The surface this antibody covers is mostly helical, with a short loop between the helices and a mix of charged and aromatic side chains. It belongs to an AraC family transcriptional regulator from Streptomyces, and the sequence may be just one domain of that protein.

Target: MPWPWLEQWVISERLEAACRLLTSPQHAGLPVSAVAARCGFTSPSHFTRRFRATYGVTPREWRRHRTGEASRAVPEDRP

Starting antibody Fv: VH: EVKLVESGGGLVKPGGSLKLSCAASGFTISKYVMSWVRQTPEKRLEWVATISKPGNFTYSLDSVKGRFTFFRDNARNTLYLQMSSLRSEDTAMYFCSRRTYHDDDNYWGQGTLVTVSS VL: DVLMTQTPLSLPVGLGDQASISCRSSQSLVDEQGDTVLEWYLQKPGQSPKLLIYKATNRASGVPDRFSGSGSGTDFTLKISRVEAEDLGVYYCFQYDGTTRTFGGGTKLEIK

The predicted pose of the binder on its target:
Amino acid sequence: MPWPWLEQWVISERLEAACRLLTSPQHAGLPVSAVAARCGFTSPSHFTRRFRATYGVTPREWRRHRTGEASRAVPEDRP
Amino acid sequence: EVKLVESGGGLVKPGGSLKLSCAASGFTISKYVMSWVRQTPEKRLEWVATISKPGNFTYSLDSVKGRFTFFRDNARNTLYLQMSSLRSEDTAMYFCSRRTYHDDDNYWGQGTLVTVSS
Amino acid sequence: DVLMTQTPLSLPVGLGDQASISCRSSQSLVDEQGDTVLEWYLQKPGQSPKLLIYKATNRASGVPDRFSGSGSGTDFTLKISRVEAEDLGVYYCFQYDGTTRTFGGGTKLEIK
Repeated sequence: MPWPWLEQWVISERLEAACRLLTSPQHAGLPVSAVAARCGFTSPSHFTRRFRATYGVTPREWRRHRTGEASRAVPEDRP
Repeated sequence: EVKLVESGGGLVKPGGSLKLSCAASGFTISKYVMSWVRQTPEKRLEWVATISKPGNFTYSLDSVKGRFTFFRDNARNTLYLQMSSLRSEDTAMYFCSRRTYHDDDNYWGQGTLVTVSS
Repeated sequence: DVLMTQTPLSLPVGLGDQASISCRSSQSLVDEQGDTVLEWYLQKPGQSPKLLIYKATNRASGVPDRFSGSGSGTDFTLKISRVEAEDLGVYYCFQYDGTTRTFGGGTKLEIK
């Protein structure tokens, strides 16, 4: 991509889609590498690194945290 | 120059409340995962929380869940830590940090002191 | 929770000596990519902690090459080949495996 800010925007959109896919009950059996591919990442390691840079945890840790926690409604109400 | 400045610390009685601020300059806070770390009088470091880049998820120390609320105000380029039901064991210097884990990008503020004492 | 055990608690050394600091975790710190989620920090007197080593072995920008990190799995070592006066302070190891983060208890490096 010729503009760095456009590349960052595309990566951000792909990561948001990955978050939804990782916690979807319909996709509970989908491995992290397949989530990466569906969201347009050609490298699972690049996906994991970018995901950790955005959310502070790996995609596997994200799925485990979100499916194991009872606090799903809390984050969106914060200022 | 990247700079983080914590404020809002002070002396408070057990059961009390305080709100800490972390003002960022030299970078846009919304582009980074941010963390709170505290240092006890015994010089032990304890990670307190990490707030995701969009600000919609927080990962925190179990002992502060339900008592501490973490949030960002991207318009003011500032993090906040609302503390309630404070205990003597919460006495510490509180730092905010820009932490890109797995990388050498790591910045800390100078800290703000919270003392919980009767 | 991952326990981080750091030894020694206090390390008196002479200037120019080698120093060695150990950190042990209660579980492996190798992530799913094969990388180690272990960092070393130095806190000099009156300052905030500064990153020295990331991913167990990589020196952070501006860190002198007399500092080296080694180990994998559960056993990690920070070495200082020739201690200088500016190296005094407290050293911490730190792990970020999963959603919790844990510091070691610290090692105070001091001149004897």

Every structure and binding verdict here comes from computation, not experiment. Antibody residues are marked heavy or light, and numbering runs sequentially along each chain, without a standard antibody scheme. Each candidate is built from the current lead and compared with it, beginning with the starting design.

Problem: Suppose we introduce light D97E/G98S. What happens to binding?

Solution: Predicted binding stays put, and the starting design remains the current lead. That design has no reliable placement on the target, so there are no old contacts to compare. In the candidate's CDR-L3, light Glu97 only grazes target Glu61 and Arg64, while light Ser98 brushes the same glutamate.

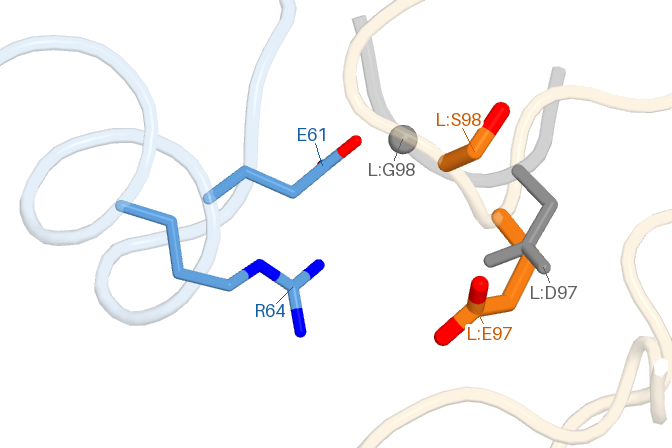
Light D97E/G98S is shown beside target Glu61 and Arg64, with old side chains gray, new ones orange and target residues blue. Only one of the repeated predictions is pictured each time, with dashes for its possible hydrogen bonds; only those that persist from model to model count as bonds in the text.

Problem: Which way does affinity move with heavy V33M/K53P/Y101P?

Solution: Downward, by prediction. All three heavy CDRs change, and the complex stays too uncertain for contacts to explain why. Two new prolines could restrict the loop backbones, but no single edit can be blamed.

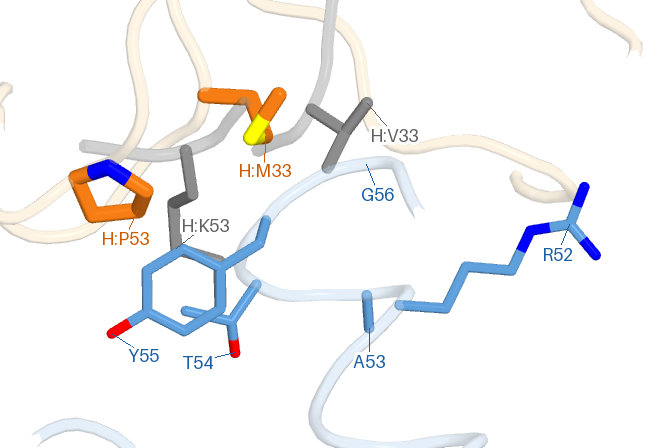
Heavy V33M/K53P appears with the target stretch from Arg52 to Gly56.

Problem: Is the candidate with heavy P54N and light G98N/R101G a stronger binder?

Solution: No, it is predicted to be weaker. CDR-H2 loses a rigid proline, while CDR-L3 loses a positive charge and has a glycine in a new place. Loop flexibility may change, but there is no dependable complex in which to check.

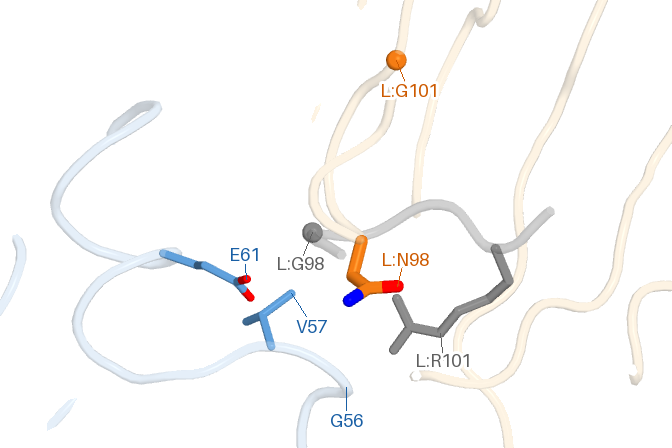
Light G98N/R101G is drawn with target Gly56, Val57 and Glu61.

Problem: Does heavy H102Q with light Q33H improve or worsen binding?

Solution: It worsens computed binding. Histidine becomes glutamine in CDR-H3, and the reverse happens in CDR-L1. Both sites stay polar, and with the antibody's position unresolved, the cause is unknown.

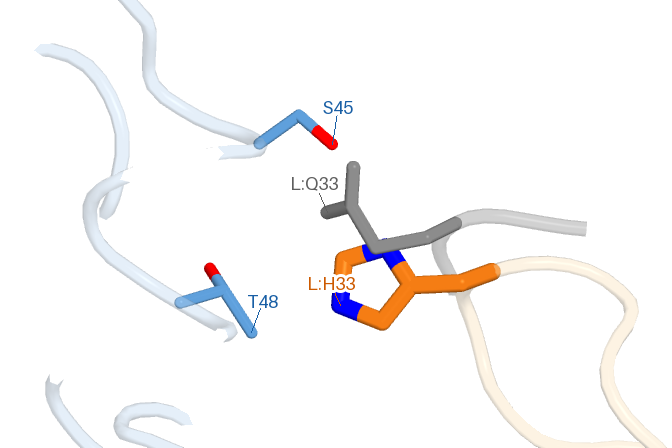
Light Q33H is shown with target Ser45 and Thr48.

Problem: How would heavy P54G/N56H change the interaction?

Solution: It is expected to weaken it. Glycine frees the CDR-H2 backbone, and histidine puts a ring in place of a small amide. Neither design settles convincingly on the target, so contacts cannot tell us which edit matters.

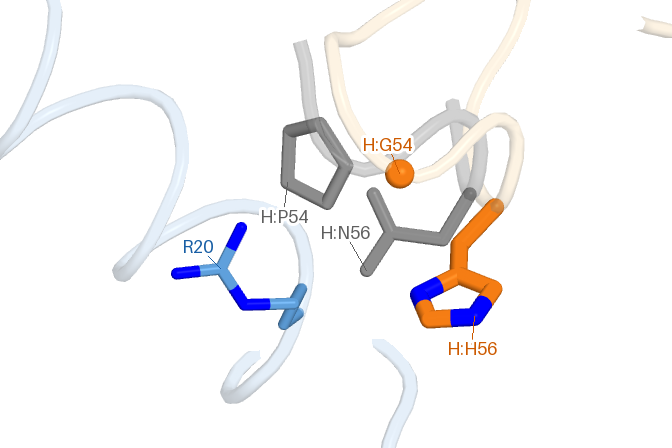
Heavy P54G/N56H appears with target Arg20, the old binder overlaid on the new pose.

Problem: What happens to binding if we introduce heavy P54A alone?

Solution: Modelled binding stays about level, and the edit is not kept. Heavy Ala54 makes no consistent contact with the target. The proline ring therefore seems dispensable in CDR-H2, at least in this background.

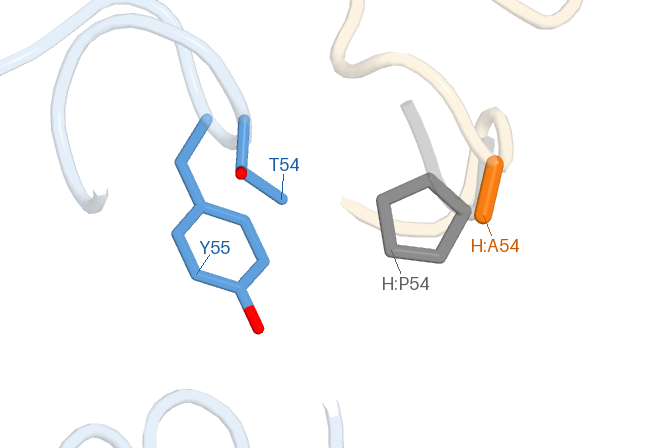
Heavy P54A is drawn beside target Thr54 and Tyr55.

Problem: In which direction does light E32Y/Y96R move affinity?

Solution: Predicted affinity moves downward. Removing an acid from CDR-L1 and adding a base to CDR-L3 makes the light chain more positive. That may suit an arginine-rich target poorly, though no trustworthy structure confirms it.

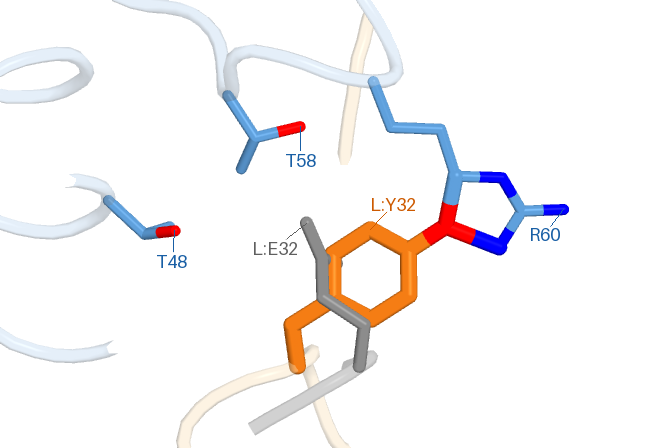
Light E32Y is shown with target Thr48, Thr58 and Arg60.

Problem: Do heavy V33R and light D31E make a stronger binder?

Solution: No, the prediction is a weaker one. A compact hydrophobic side chain in CDR-H1 becomes long and charged, and a CDR-L1 acid grows by one carbon. The binding geometry remains uncertain and offers no explanation.

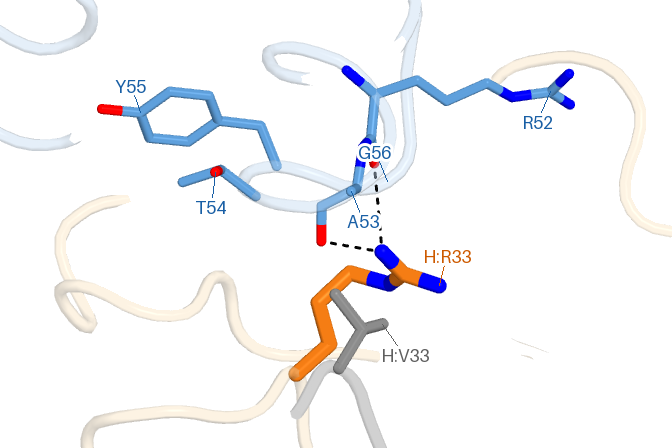
Heavy V33R appears alongside target Arg52 through Gly56.

Problem: Can you tell whether heavy K53A improves or worsens binding?

Solution: It improves predicted binding, and this candidate becomes the current lead. Where the lysine version had no reliable placement, heavy Ala53 in CDR-H2 rests against target Thr54, and their backbones share a hydrogen bond.

A small, neutral side chain plausibly lets the two main chains approach. The earlier proline also removed the lysine, but proline constrains the backbone and lacks an amide hydrogen. It also came with two other edits, so the comparison is only suggestive.

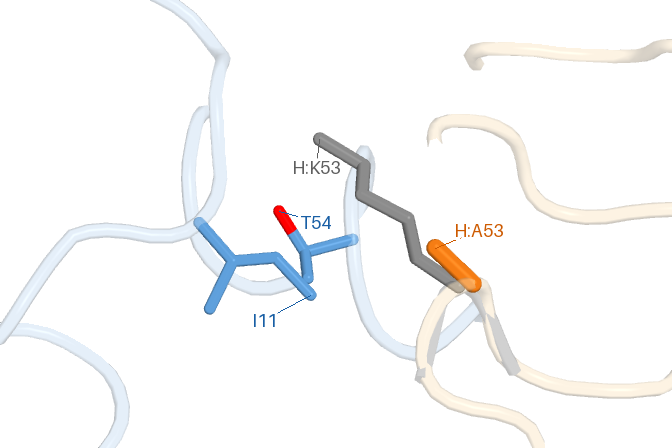
Heavy K53A is shown with target Ile11 and Thr54, the old binder overlaid on the new pose.

Problem: How would heavy F57Y with light Q33N/V37S change the interaction?

Solution: It would strengthen it, by computation, and all three edits enter the current lead. In CDR-H2, heavy Phe57 lay against target Trp62 and Arg66, whereas the tyrosine meets two aromatics, target Tyr55 and Trp62. In CDR-L1, light Asn33 still touches target Thr48 but gives up the glutamine's packing and hydrogen bond with target Ser45. Light Ser37, like the valine before it, just reaches target Arg52.

The antibody also shifts, gaining hydrogen bonds from heavy Asn56 to target Glu16 and from light Glu32 to the backbone of target Arg60. The benefit may come from this overall reseating, and we cannot assign it to one edit.

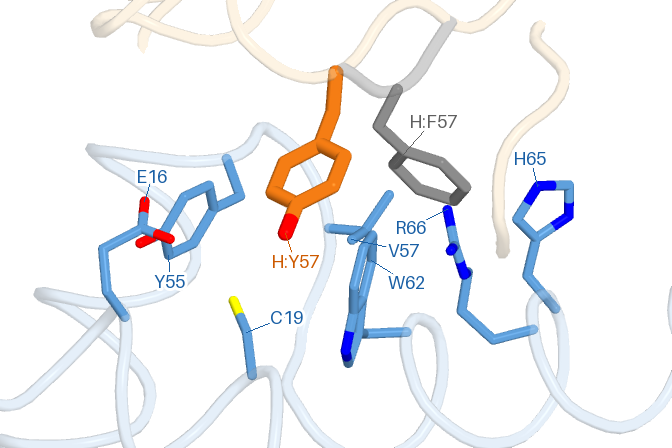
Heavy F57Y is drawn among target residues including Glu16, Tyr55, Trp62 and Arg66.

Problem: Now take heavy V33S with light S37K/G98H. What happens to binding?

Solution: Predicted binding decreases sharply. Heavy Val33 nestled against target Thr54, Tyr55 and Gly56, whereas serine hydrogen-bonds to the backbone of target Ala53. Light Lys37 puts a positive charge beside target Arg52, and light His98 loses the backbone hydrogen bond that glycine made to target Glu61.

As the antibody moves, heavy Arg99 also comes up against target Arg52, whose salt bridge with light Asp31 disappears. Heavy Asn56 and Tyr59 lose their hydrogen bonds too. Repulsion around that target arginine is a likely contributor, although the edits are not separated.

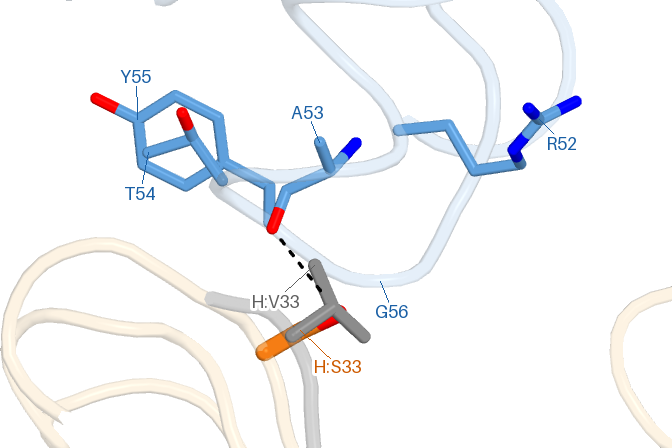
Heavy V33S appears with target Arg52 through Gly56, the old binder overlaid on the new pose.

Problem: Where does affinity go with heavy S52R/P54V/Y57T?

Solution: Far downward, in the prediction, and the antibody no longer has a credible placement. In the current lead, heavy Ser52 and Tyr57 both press on target Tyr55, while heavy Pro54 touches it lightly. Arginine may be too large for that spot, and threonine cannot supply an aromatic face, so either could disrupt CDR-H2.

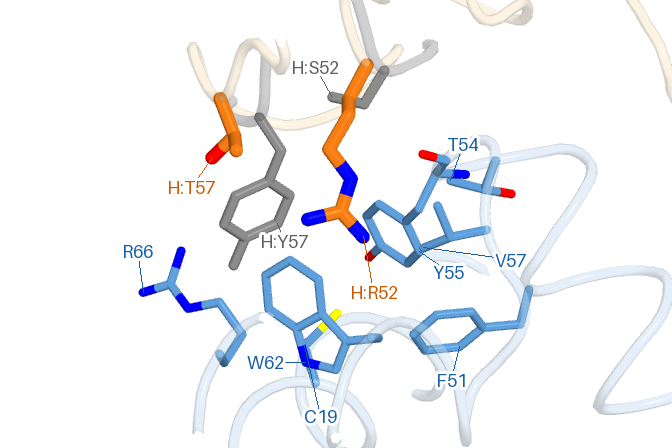
Heavy S52R/Y57T is overlaid on the earlier pose, with target residues including Thr54, Tyr55 and Trp62.

Problem: Is binding improved or worsened by heavy Y57H/Y59S with light N33Y?

Solution: Computed binding is much worse. The edits replace heavy Tyr57, which met target Tyr55 and Trp62, and heavy Tyr59, which lay on target Val57 and hydrogen-bonded to the backbone of target Tyr55. They also add bulk where light Asn33 met target Thr48. The new contacts cannot be read reliably, but losing both heavy tyrosines is a reasonable suspect.

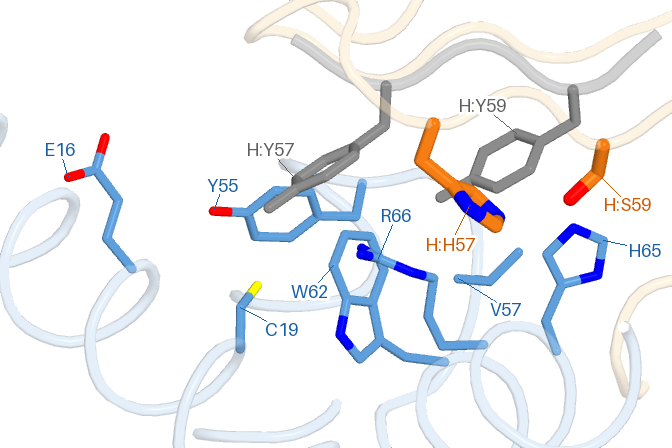
Heavy Y57H/Y59S is shown with target residues including Tyr55, Val57 and Trp62.

Problem: What would heavy Y57I/Y59G with light D97N do to the interaction?

Solution: It is expected to weaken it greatly. Neither heavy Ile57 nor heavy Gly59 keeps a stable contact, and heavy Asn56 loses its bond to target Glu16. Light Asn97 does remove a negative charge near target Glu61, and heavy Thr58 gains a hydrogen bond to the backbone of target Tyr55. These gains apparently cannot make up for two missing rings.

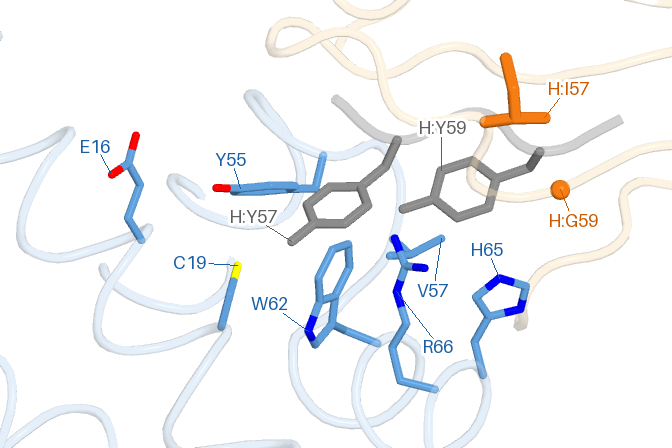
Heavy Y57I/Y59G is drawn with target residues including Glu16, Tyr55, Val57 and Trp62.

Problem: Say we introduce light G98T/T99L. How does binding respond?

Solution: Predicted binding increases, and this becomes the current lead. The backbone hydrogen bond to target Glu61 passes from light Gly98 to light Leu99, leaving light Thr98 only a glancing contact. Light Thr99 lay against target His65, while the larger leucine covers both target His65 and Glu61.

Nearby, light Glu32 and Asp97 gain salt bridges with target Arg60, and the aspartate no longer sits close to the like charge of target Glu61. Broader packing and better charge pairing probably both help, with the credit belonging to the pair of edits.

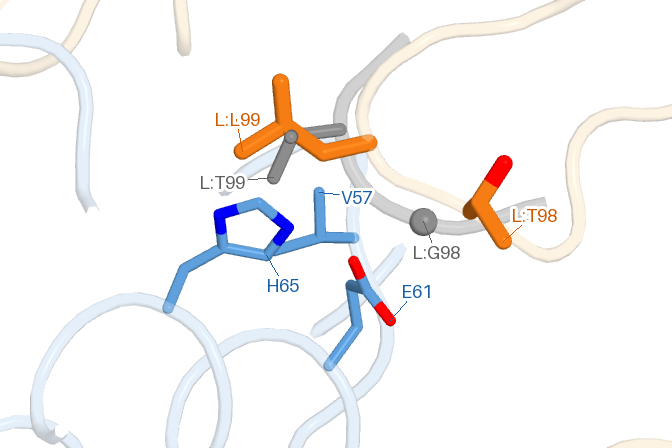
Light G98T/T99L appears beside target Val57, Glu61 and His65.

Problem: Which way does affinity move with heavy T100N and light L99V?

Solution: Essentially nowhere, as modelled, so the current lead stands. Light Val99 keeps leucine's backbone bond to target Glu61 and its packing against target Glu61 and His65, suggesting that either aliphatic side chain serves. In CDR-H3, heavy position 100 only skims target Ala53, as threonine or asparagine.

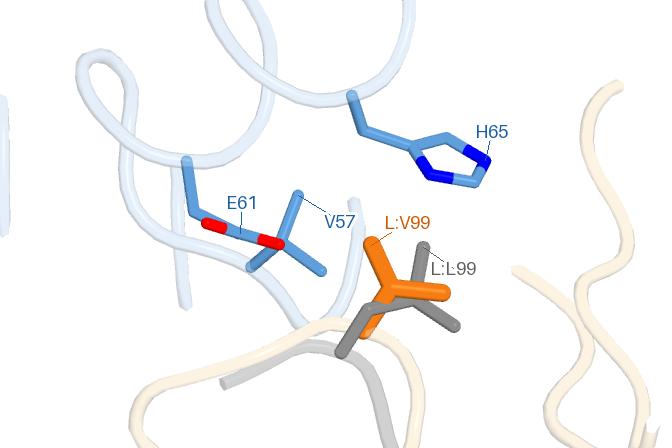
Light L99V is shown with target Val57, Glu61 and His65.

Problem: Is the heavy S52G candidate a stronger binder?

Solution: No, it is predicted to be far weaker. Heavy Ser52 sat against target Tyr55, whereas glycine hardly reaches target Thr54 or Tyr55. The antibody shifts, heavy Asn56 and Tyr59 lose their hydrogen bonds, and heavy Tyr101 leaves target Gly56. Some new contacts form, but heavy Lys65 also approaches the like charge of target Arg72.

Here a single edit is responsible. The serine probably helps seat CDR-H2, through its side chain or by being less flexible than glycine.

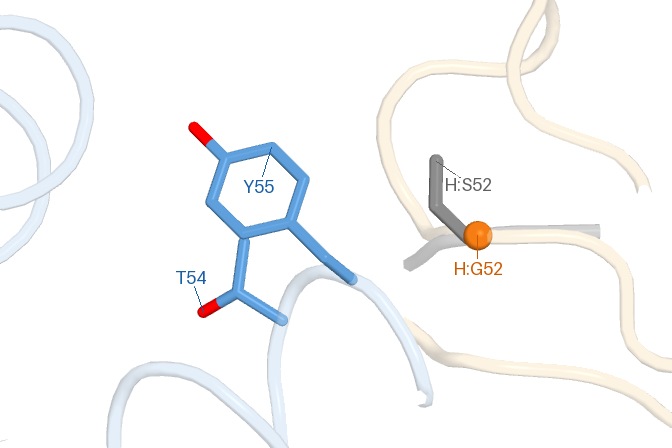
Heavy S52G is drawn with target Thr54 and Tyr55.

Problem: Does heavy S52F with light L99Q improve or worsen binding?

Solution: It worsens predicted binding severely, leaving no well-defined complex. Phenylalanine puts a large ring where heavy Ser52 met target Tyr55, and glutamine puts a polar group where light Leu99 covered target Glu61 and His65. Crowding at heavy position 52 would agree with the arginine candidate, though neither tests that position alone.

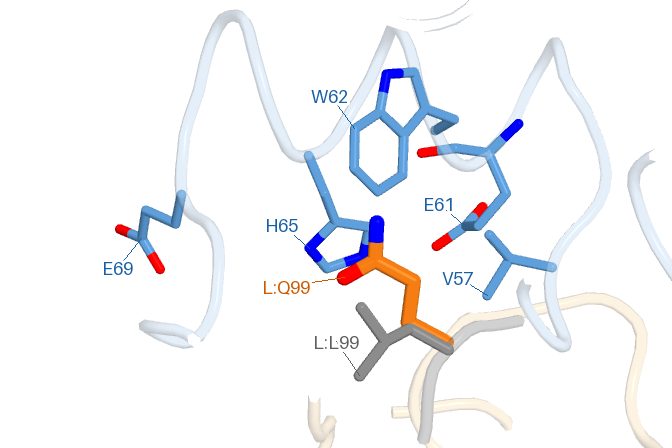
Light L99Q is overlaid on the earlier pose, with target residues including Glu61, Trp62 and His65.

The best design overall carries heavy K53A/F57Y and light Q33N/V37S/G98T/T99L. It is predicted to bind far better than the start, with moderate confidence in the modelled interface.

Final design: VH: EVKLVESGGGLVKPGGSLKLSCAASGFTISKYVMSWVRQTPEKRLEWVATISAPGNYTYSLDSVKGRFTFFRDNARNTLYLQMSSLRSEDTAMYFCSRRTYHDDDNYWGQGTLVTVSS VL: DVLMTQTPLSLPVGLGDQASISCRSSQSLVDENGDTSLEWYLQKPGQSPKLLIYKATNRASGVPDRFSGSGSGTDFTLKISRVEAEDLGVYYCFQYDTLTRTFGGGTKLEIK

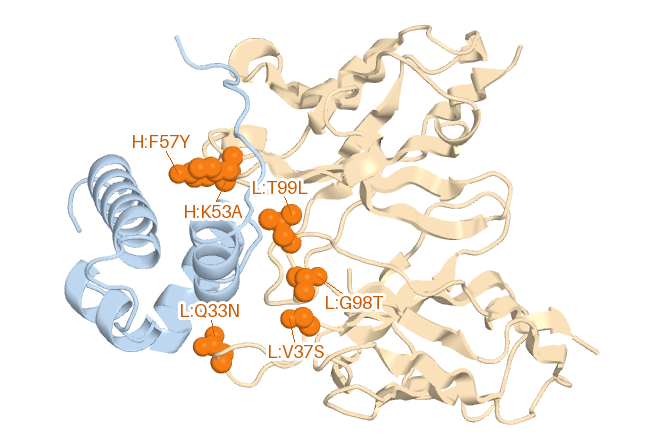
The whole final complex shows the target in pale blue and the binder in pale orange, with side chains that differ from the start as orange spheres.

So what does this target want? Around target Thr54 to Val57 and Trp62, the predictions favor a closely fitted CDR-H2: serine at heavy 52, a small alanine at heavy 53 where the backbones pair, and tyrosines at heavy 57 and 59. Heavy Asn56 adds a hydrogen bond to target Glu16, while heavy Val33, Tyr101 and His102 extend the packing.

From the light chain, they favor acids facing the target's arginines, with light Asp31 at target Arg52 and light Glu32 and Asp97 at target Arg60. Small polar side chains fit at light Asn33 and Ser37, which in the final model hydrogen-bond to the target Ser45 backbone and to target Arg52, respectively. Light position 99 takes leucine or valine against target Glu61 and His65.

The clearest things to avoid, by these predictions, are lysine at heavy 53 and glycine at heavy 52. On the less certain evidence of combined edits, they also disfavor bulk at heavy 52, replacing the heavy 57 and 59 tyrosines with smaller residues, and added positive charge near target Arg52.